Substitutions in a minibinder against a ubiquinol-cytochrome c chaperone domain protein

The binder covers a mostly helical surface, where aromatic side chains lie among charged and polar ones. This surface belongs to the target, a ubiquinol-cytochrome c chaperone domain-containing protein from Rhodospirillales.

Target sequence: MPFSRFFKRRRFDDAANALYVALVEQSRQPAFYRDLGVADTLEGRYDMIILHAYMLFRRLGKGDDGGLRELSQETFDFMFNDMDQNLREMGVTDTGIGKRVQRMAEAFYGRTAAYDKALGQGGRALQQALGRNLYQGVMVPAETEDRMAAYVLAQMAHLDTIADATLLTGQITFIPLAE

Starting minibinder, 75 residues: MSDEEREEEEEVQRAILRKVLEEAERLGEDLGVSEDDEVDDEVVERVARSVPPSNPVALIFSFHLEYFYRLFKSQ

Predicted structure:
């Protein structure tokens, strides 16, 4: 089945692709795995994508330009298509597209809800959410959790500085992890 | 697609819609849609327009709903 039949040419096709590429590239920066203890496994890399997707979608939702909702949906669609394709290549049974979509949604929802709740609580809530959802209960030094939390807050603040017009082009840069 | 497969996919659509509504309700937000509504073009469009930007979790689930709806509509 041709891919284009599933997703008709979209208003923000190029921008959404660019945003997804930027998101994945940032999520795969070696320093997160080498220095901040994120497991360099399929699961750890996936959790990093979810974390960065949450931050990006949160920013896109804040904008005033009506195109940002469309851009957000198109970016999400690229992400989910890529995730679904990866599952299929790994030999996950293709008996129900609905079941795969539902499982991905539940995983995404659980992590994003945890991060969103933690940001509203303040204090060490973000470190605790990272411990459960990024580090998956594996013990890392408290200093490492603090550095990751600081990175998340700095990245969100950086994303808040990006103009709506720039977001709509898809040509954004995430800030690197501070050394 | 068999009748059983179509029914299963419609149940998944309703489950995703329910999650969107649950997240909206958590923050006191009314999207003007019932969990009993058939998921169609109108419901998907209303959800997309009604989820406030201050609720990123409901927003992300609304993307799941639209993604899934278009996936099956295109089959």
């Amino acid at each position: 089945m041709p891919f284009s039949r599933f997703f008709k040419r979209r208003r923000f096709d190029d921008a959404a692709n660019a945003l997804y590429v930027a998101l994945v590239e940032q999520s795969r920066q070696p320093a997160f795995y080498r220095d901040l203890g994120v497991a360099d496994t399929l699961e750890g890399r996936y959790d990093m994508i979810i974390l960065h997707a949450y931050m990006l979608f949160r920013r896109l939702g804040k904008g005033d330009d009506g195109g940002l909702r469309e851009l957000s949906q198109e970016t999400f669609d690229f992400m989910f298509n890529d995730m679904d394709q990866n599952l299929r290549e790994m030999g996950v049974t293709d008996t129900g597209i609905g079941k795969r979509v539902q499982r991905m949604a539940e995983a995404f929802y659980g992590r994003t809800a945890a991060y969103d709740k933690a940001l509203g609580q303040g204090g060490r809530a973000l470190q605790q959410a990272l411990g459960r959802n990024l580090y998956q209960g594996v013990m890392v030094p408290a200093e490492t959790e603090d550095r990751m939390a600081a990175y998340v807050l700095a990245q969100m603040a950086h994303l808040d500085t990006i103009a709506d017009a720039t977001l709509l082009t898809g040509q954004i840069t995430f800030i690197p992890l501070a050394e | 697609m068999s009748d059983e497969e179509r029914e299963e996919e419609e149940e998944v659509q309703r489950a995703i819609l329910r999650k969107v509504l649950e997240e909206a309700e958590r923050l006191g937000e009314d999207l003007g849609v019932s969990e009993d509504d058939e998921v169609d073009d109108e419901v998907v469009e209303r959800v997309a327009r009604s989820v406030p930007p201050s609720n990123p979790v409901a927003l992300i689930f609304s993307f799941h709903l639209e993604y899934f709806y278009r996936l099956f509509k295109s089959q």

The binder's third helix supplies most of the starting interface, with I60, F63, H64 and Y67 lying along a patch that includes target F57, F76, F80 and F108. Helices 1 and 2 and the loop before helix 3 add further contacts. All structures and binding outcomes here are computed predictions, not measurements. Each mutant is made from and compared with the working design, meaning the best design so far.

1. What does E9L+V12I do in binder helix 1? Result: a large predicted gain, and this mutant becomes the working design. E9 has no stable contact, whereas L9 grazes target G98. I12 sits against target G98 and Q102, as valine does. Glycine leaves the target's helix backbone exposed, which may suit a nonpolar neighbour, but this comparison alone cannot divide the credit.

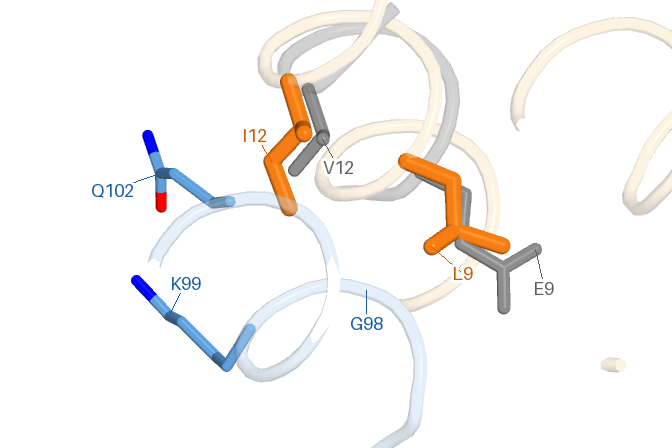
E9L+V12I near target G98, K99 and Q102, with old side chains gray, new ones orange and target residues blue. Throughout, dashed lines are the polar contacts of just the one model drawn; the text goes by what most predictions agree on, which may be fewer bonds.

2. How does A48E+S62N+F72Y fare in helices 2 and 3? Result: the predicted effect is strongly negative, so the working design stays. Binder position 48 loses its backbone hydrogen bond to target R69, the pose shifts, and binder P56 leaves target D116. Binder position 62 still only brushes target Q73, and position 72 has no stable contact either way. No single substitution can be blamed.

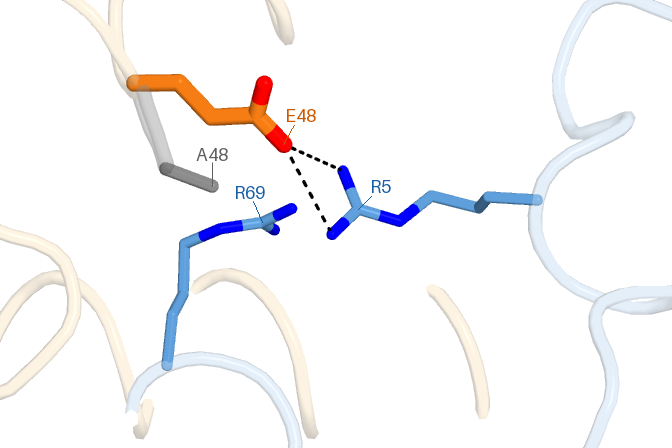
A48E with target R5 and R69.

3. What happens when I12V restores the valine in helix 1? Result: essentially no predicted change, and I12 is kept. The shorter side chain retains target Q102 but gives up G98. Since the extra methyl group matters little, E9L probably accounts for the gain in mutant 1, although its light contact hardly explains the size.

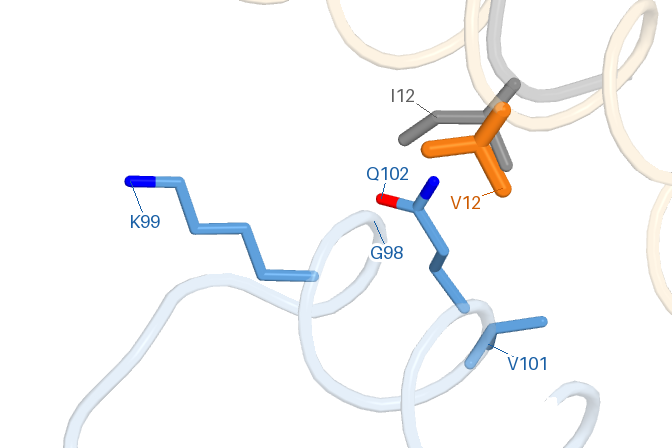
I12V with target G98, K99, V101 and Q102.

4. What follows from E23K+S62Y? Result: a large predicted loss, and neither is carried forward. In the working design, E23 on helix 1 skims target Y109, and S62 on helix 3 skims target Q73. The mutant cannot be placed reliably, so its contacts are unknown. The charge reversal, the added bulk or both could be responsible.

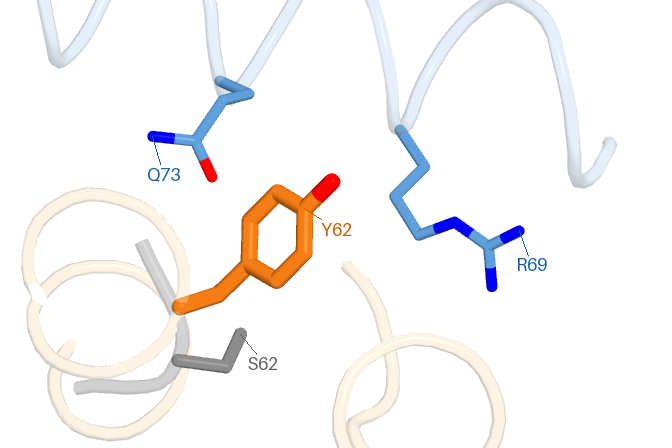
S62Y, overlaid on the working design's pose, with target R69 and Q73.

5. How does R49W+F61I+E66Y compare, in helices 2 and 3? Result: the predicted effect is negative, and the mutant is set aside. The binder adopts a different pose. Its position 49 moves from grazing target R69 to packing against R28 and R45, position 61 trades target A105 and Y109 for M83, and position 66 trades target Q73 for L42, E43 and Y46. Such a rearrangement says little about any one substitution.

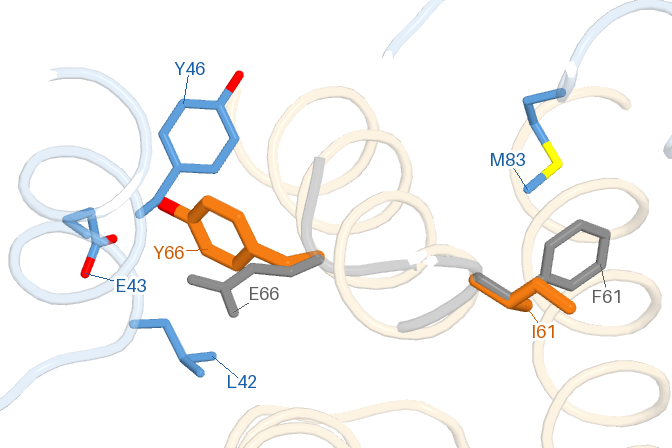
F61I+E66Y with target L42, E43, Y46 and M83, the working design overlaid on the mutant's pose.

6. What does P53L do in the loop before helix 3? Result: the predicted loss is large, so proline stays. P53 lightly meets target G61 and K62, and leucine rests more firmly on G61. Other contacts also form, but binder P56 and I60 both lose target Y54, and P56 loses D116. Proline's restricted backbone may help position the start of the helix.

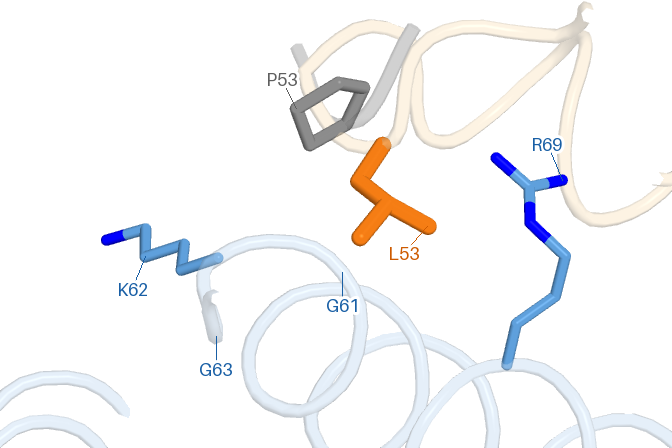
P53L with target G61, K62, G63 and R69.

7. What is the effect of I60L in helix 3? Result: a predicted loss, and isoleucine is retained. Both isomers contact target F57 and T112, but leucine exchanges target Y54 for F108. Binder H64 gains a hydrogen bond to target Y109, while binder P56 and V57 lose packing. Isoleucine branches closer to the backbone, a shape that may seat this end of the helix better.

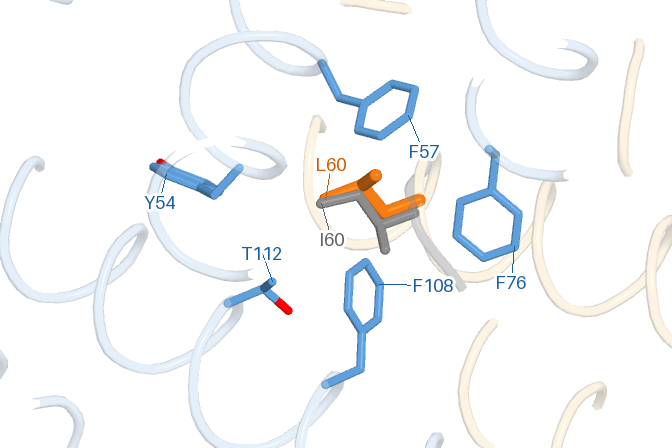
I60L with target Y54, F57, F76, F108 and T112.

8. What comes of E23D+A48M+F68P, one in each helix? Result: a strongly negative predicted effect, leaving the working design unchanged. Beforehand, binder E23 brushes target Y109, the A48 backbone hydrogen-bonds to target R69, and F68 lies on target V101. Afterwards, no trustworthy pose emerges. Proline could disrupt helix 3, though its effect is not isolated.

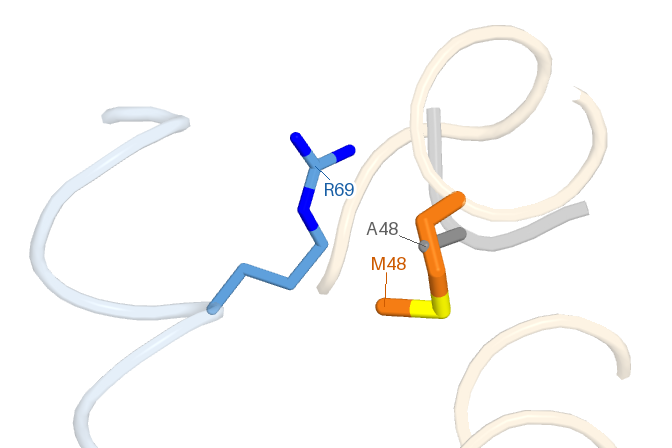
A48M, overlaid on the working design's pose, with target R69.

9. How does F61L in helix 3 perform? Result: the predicted effect is positive, and L61 joins the working design. Phenylalanine contacts target A105 and Y109, whereas leucine keeps only Y109. Further along, binder Y67 gains packing against target V101. Removing the ring may let the helix settle more comfortably.

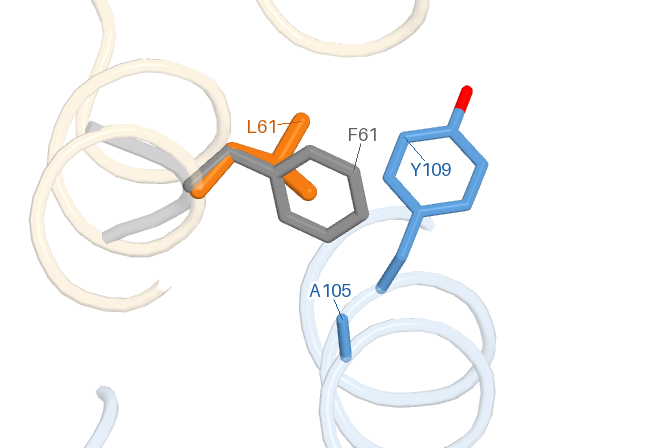
F61L with target A105 and Y109.

10. What does F63L+H64I+L71I do along helix 3? Result: a predicted gain, and all three are carried forward. Binder L63 gives up target R69 but keeps F57, S72, Q73 and F76. I64 holds target F76 and A105, dropping histidine's contacts with M104 and F108 and its hydrogen bond to the A105 backbone. I71 keeps target I97 and loses F6. Elsewhere, binder S54 forms a backbone hydrogen bond with target G61. Aliphatic side chains may fit this aromatic surface better, but the credit belongs to the set.

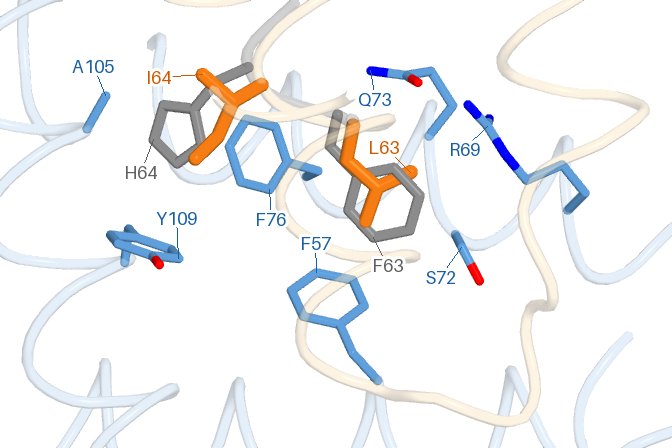
F63L+H64I with target F57, R69, S72, Q73, F76, A105 and Y109.

11. What happens with E66V in helix 3? Result: the mutant shows a predicted loss and is dropped. Binder E66 forms salt bridges with target R5 and R69 and rests against F6 and Q73. Valine keeps only Q73, and the binder's loop loses contact with target G61. A negative charge between the two arginines probably helps hold the pose.

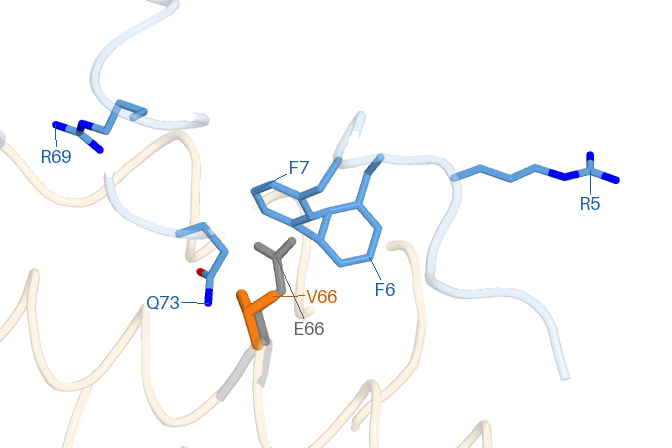
E66V with target R5, F6, F7, R69 and Q73.

12. How does F68L in helix 3 compare? Result: the predicted effect is about neutral, and F68 remains. Leucine keeps target V101 but not G98, and binder I64 loses target A105. A smaller hydrophobic side chain appears sufficient here.

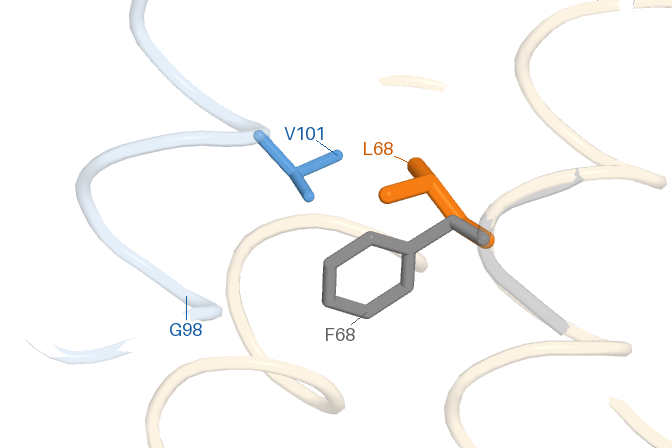
F68L with target G98 and V101.

13. What does L61A do in the same helix? Result: no appreciable predicted change, so L61 stays. Alanine still reaches target Y109, and binder E23 gains packing and a hydrogen bond with that tyrosine. Together with mutant 9, this suggests that binder position 61 needs little bulk.

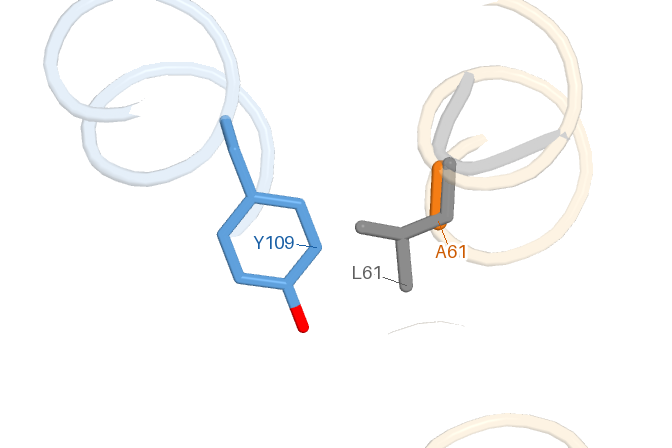
L61A with target Y109.

14. What is the effect of V44A+E66Q? Result: a large predicted loss, and neither is kept. On helix 2, binder V44 rests against target F6, while alanine makes no stable contact. Q66 retains target Q73 but loses F6 and, being uncharged, the salt bridges. The pose also shifts. Lost charge fits mutant 11, but the lost packing may contribute too.

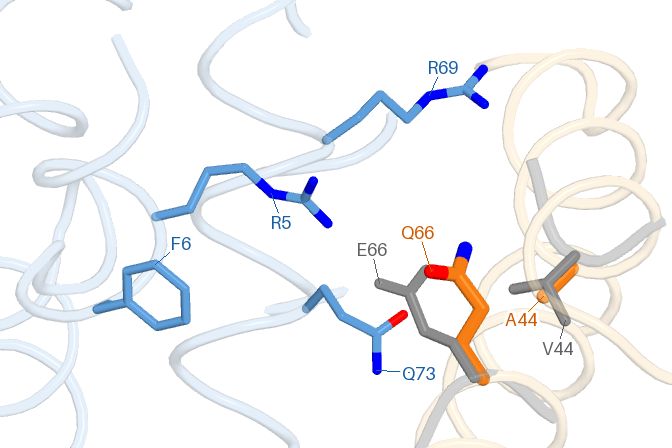
V44A+E66Q with target R5, F6, R69 and Q73.

15. How does L63Y+E66Y fare in helix 3? Result: the predicted effect is negative, and the working design stands. Binder Y63 keeps leucine's contacts and adds a hydrogen bond to target S72. Y66 touches only target Q73, losing R5, R69 and F6. Removing the glutamate could explain the outcome, so tyrosine at binder position 63 cannot be judged separately.

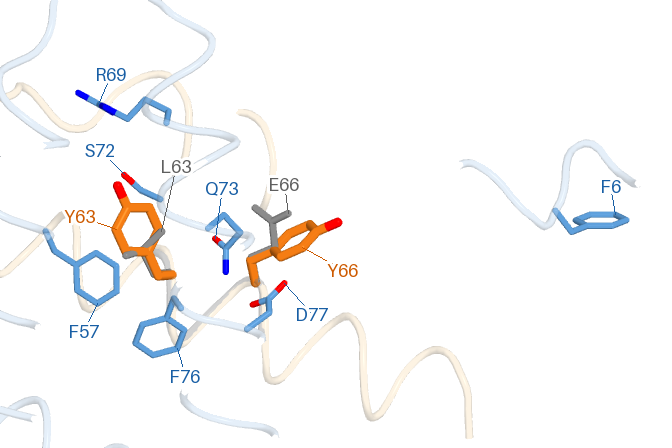
L63Y+E66Y with target F6, F57, R69, S72, Q73, F76 and D77.

The best design overall is mutant 10, carrying E9L+V12I+F61L+F63L+H64I+L71I. It shows a large predicted gain over the start, and its interface is modelled with confidence.

Final sequence: MSDEEREELEEIQRAILRKVLEEAERLGEDLGVSEDDEVDDEVVERVARSVPPSNPVALILSLILEYFYRIFKSQ

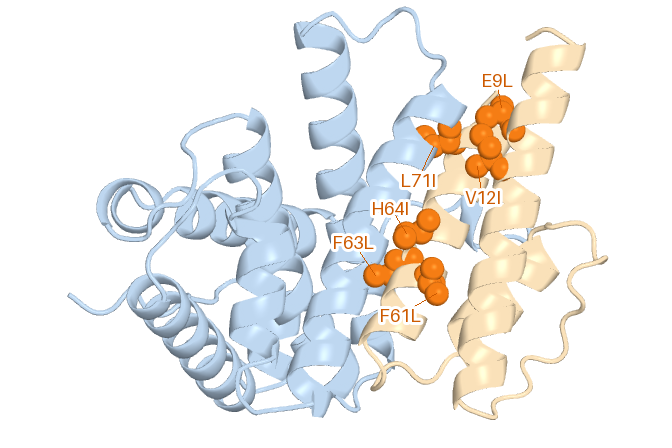
The whole final complex, with the target pale blue, the binder pale orange and side chains that differ from the start as orange spheres.

Against this target, the predictions favor a helix with a largely aliphatic face laid over target F57, F76 and F108. Binder I60, L63 and I64 carry that face, with isoleucine preferred to leucine at 60; L63 and I64 are supported as a set with I71. Binder P56, V57 and Y67 extend the interface, though none is varied here. Leucine or alanine serves at binder position 61, and phenylalanine or leucine at 68.

Around this core, the predictions favor a binder with glutamate at 66 to pair with target R5 and R69, proline at 53, leucine over glutamate at 9, and isoleucine or valine at 12. They argue against removing the charge at 66 or putting leucine in place of the loop proline. Less certainly, since the evidence comes from combined substitutions, they also discourage proline in the middle of helix 3, larger side chains at 48 and 62, and trimming V44.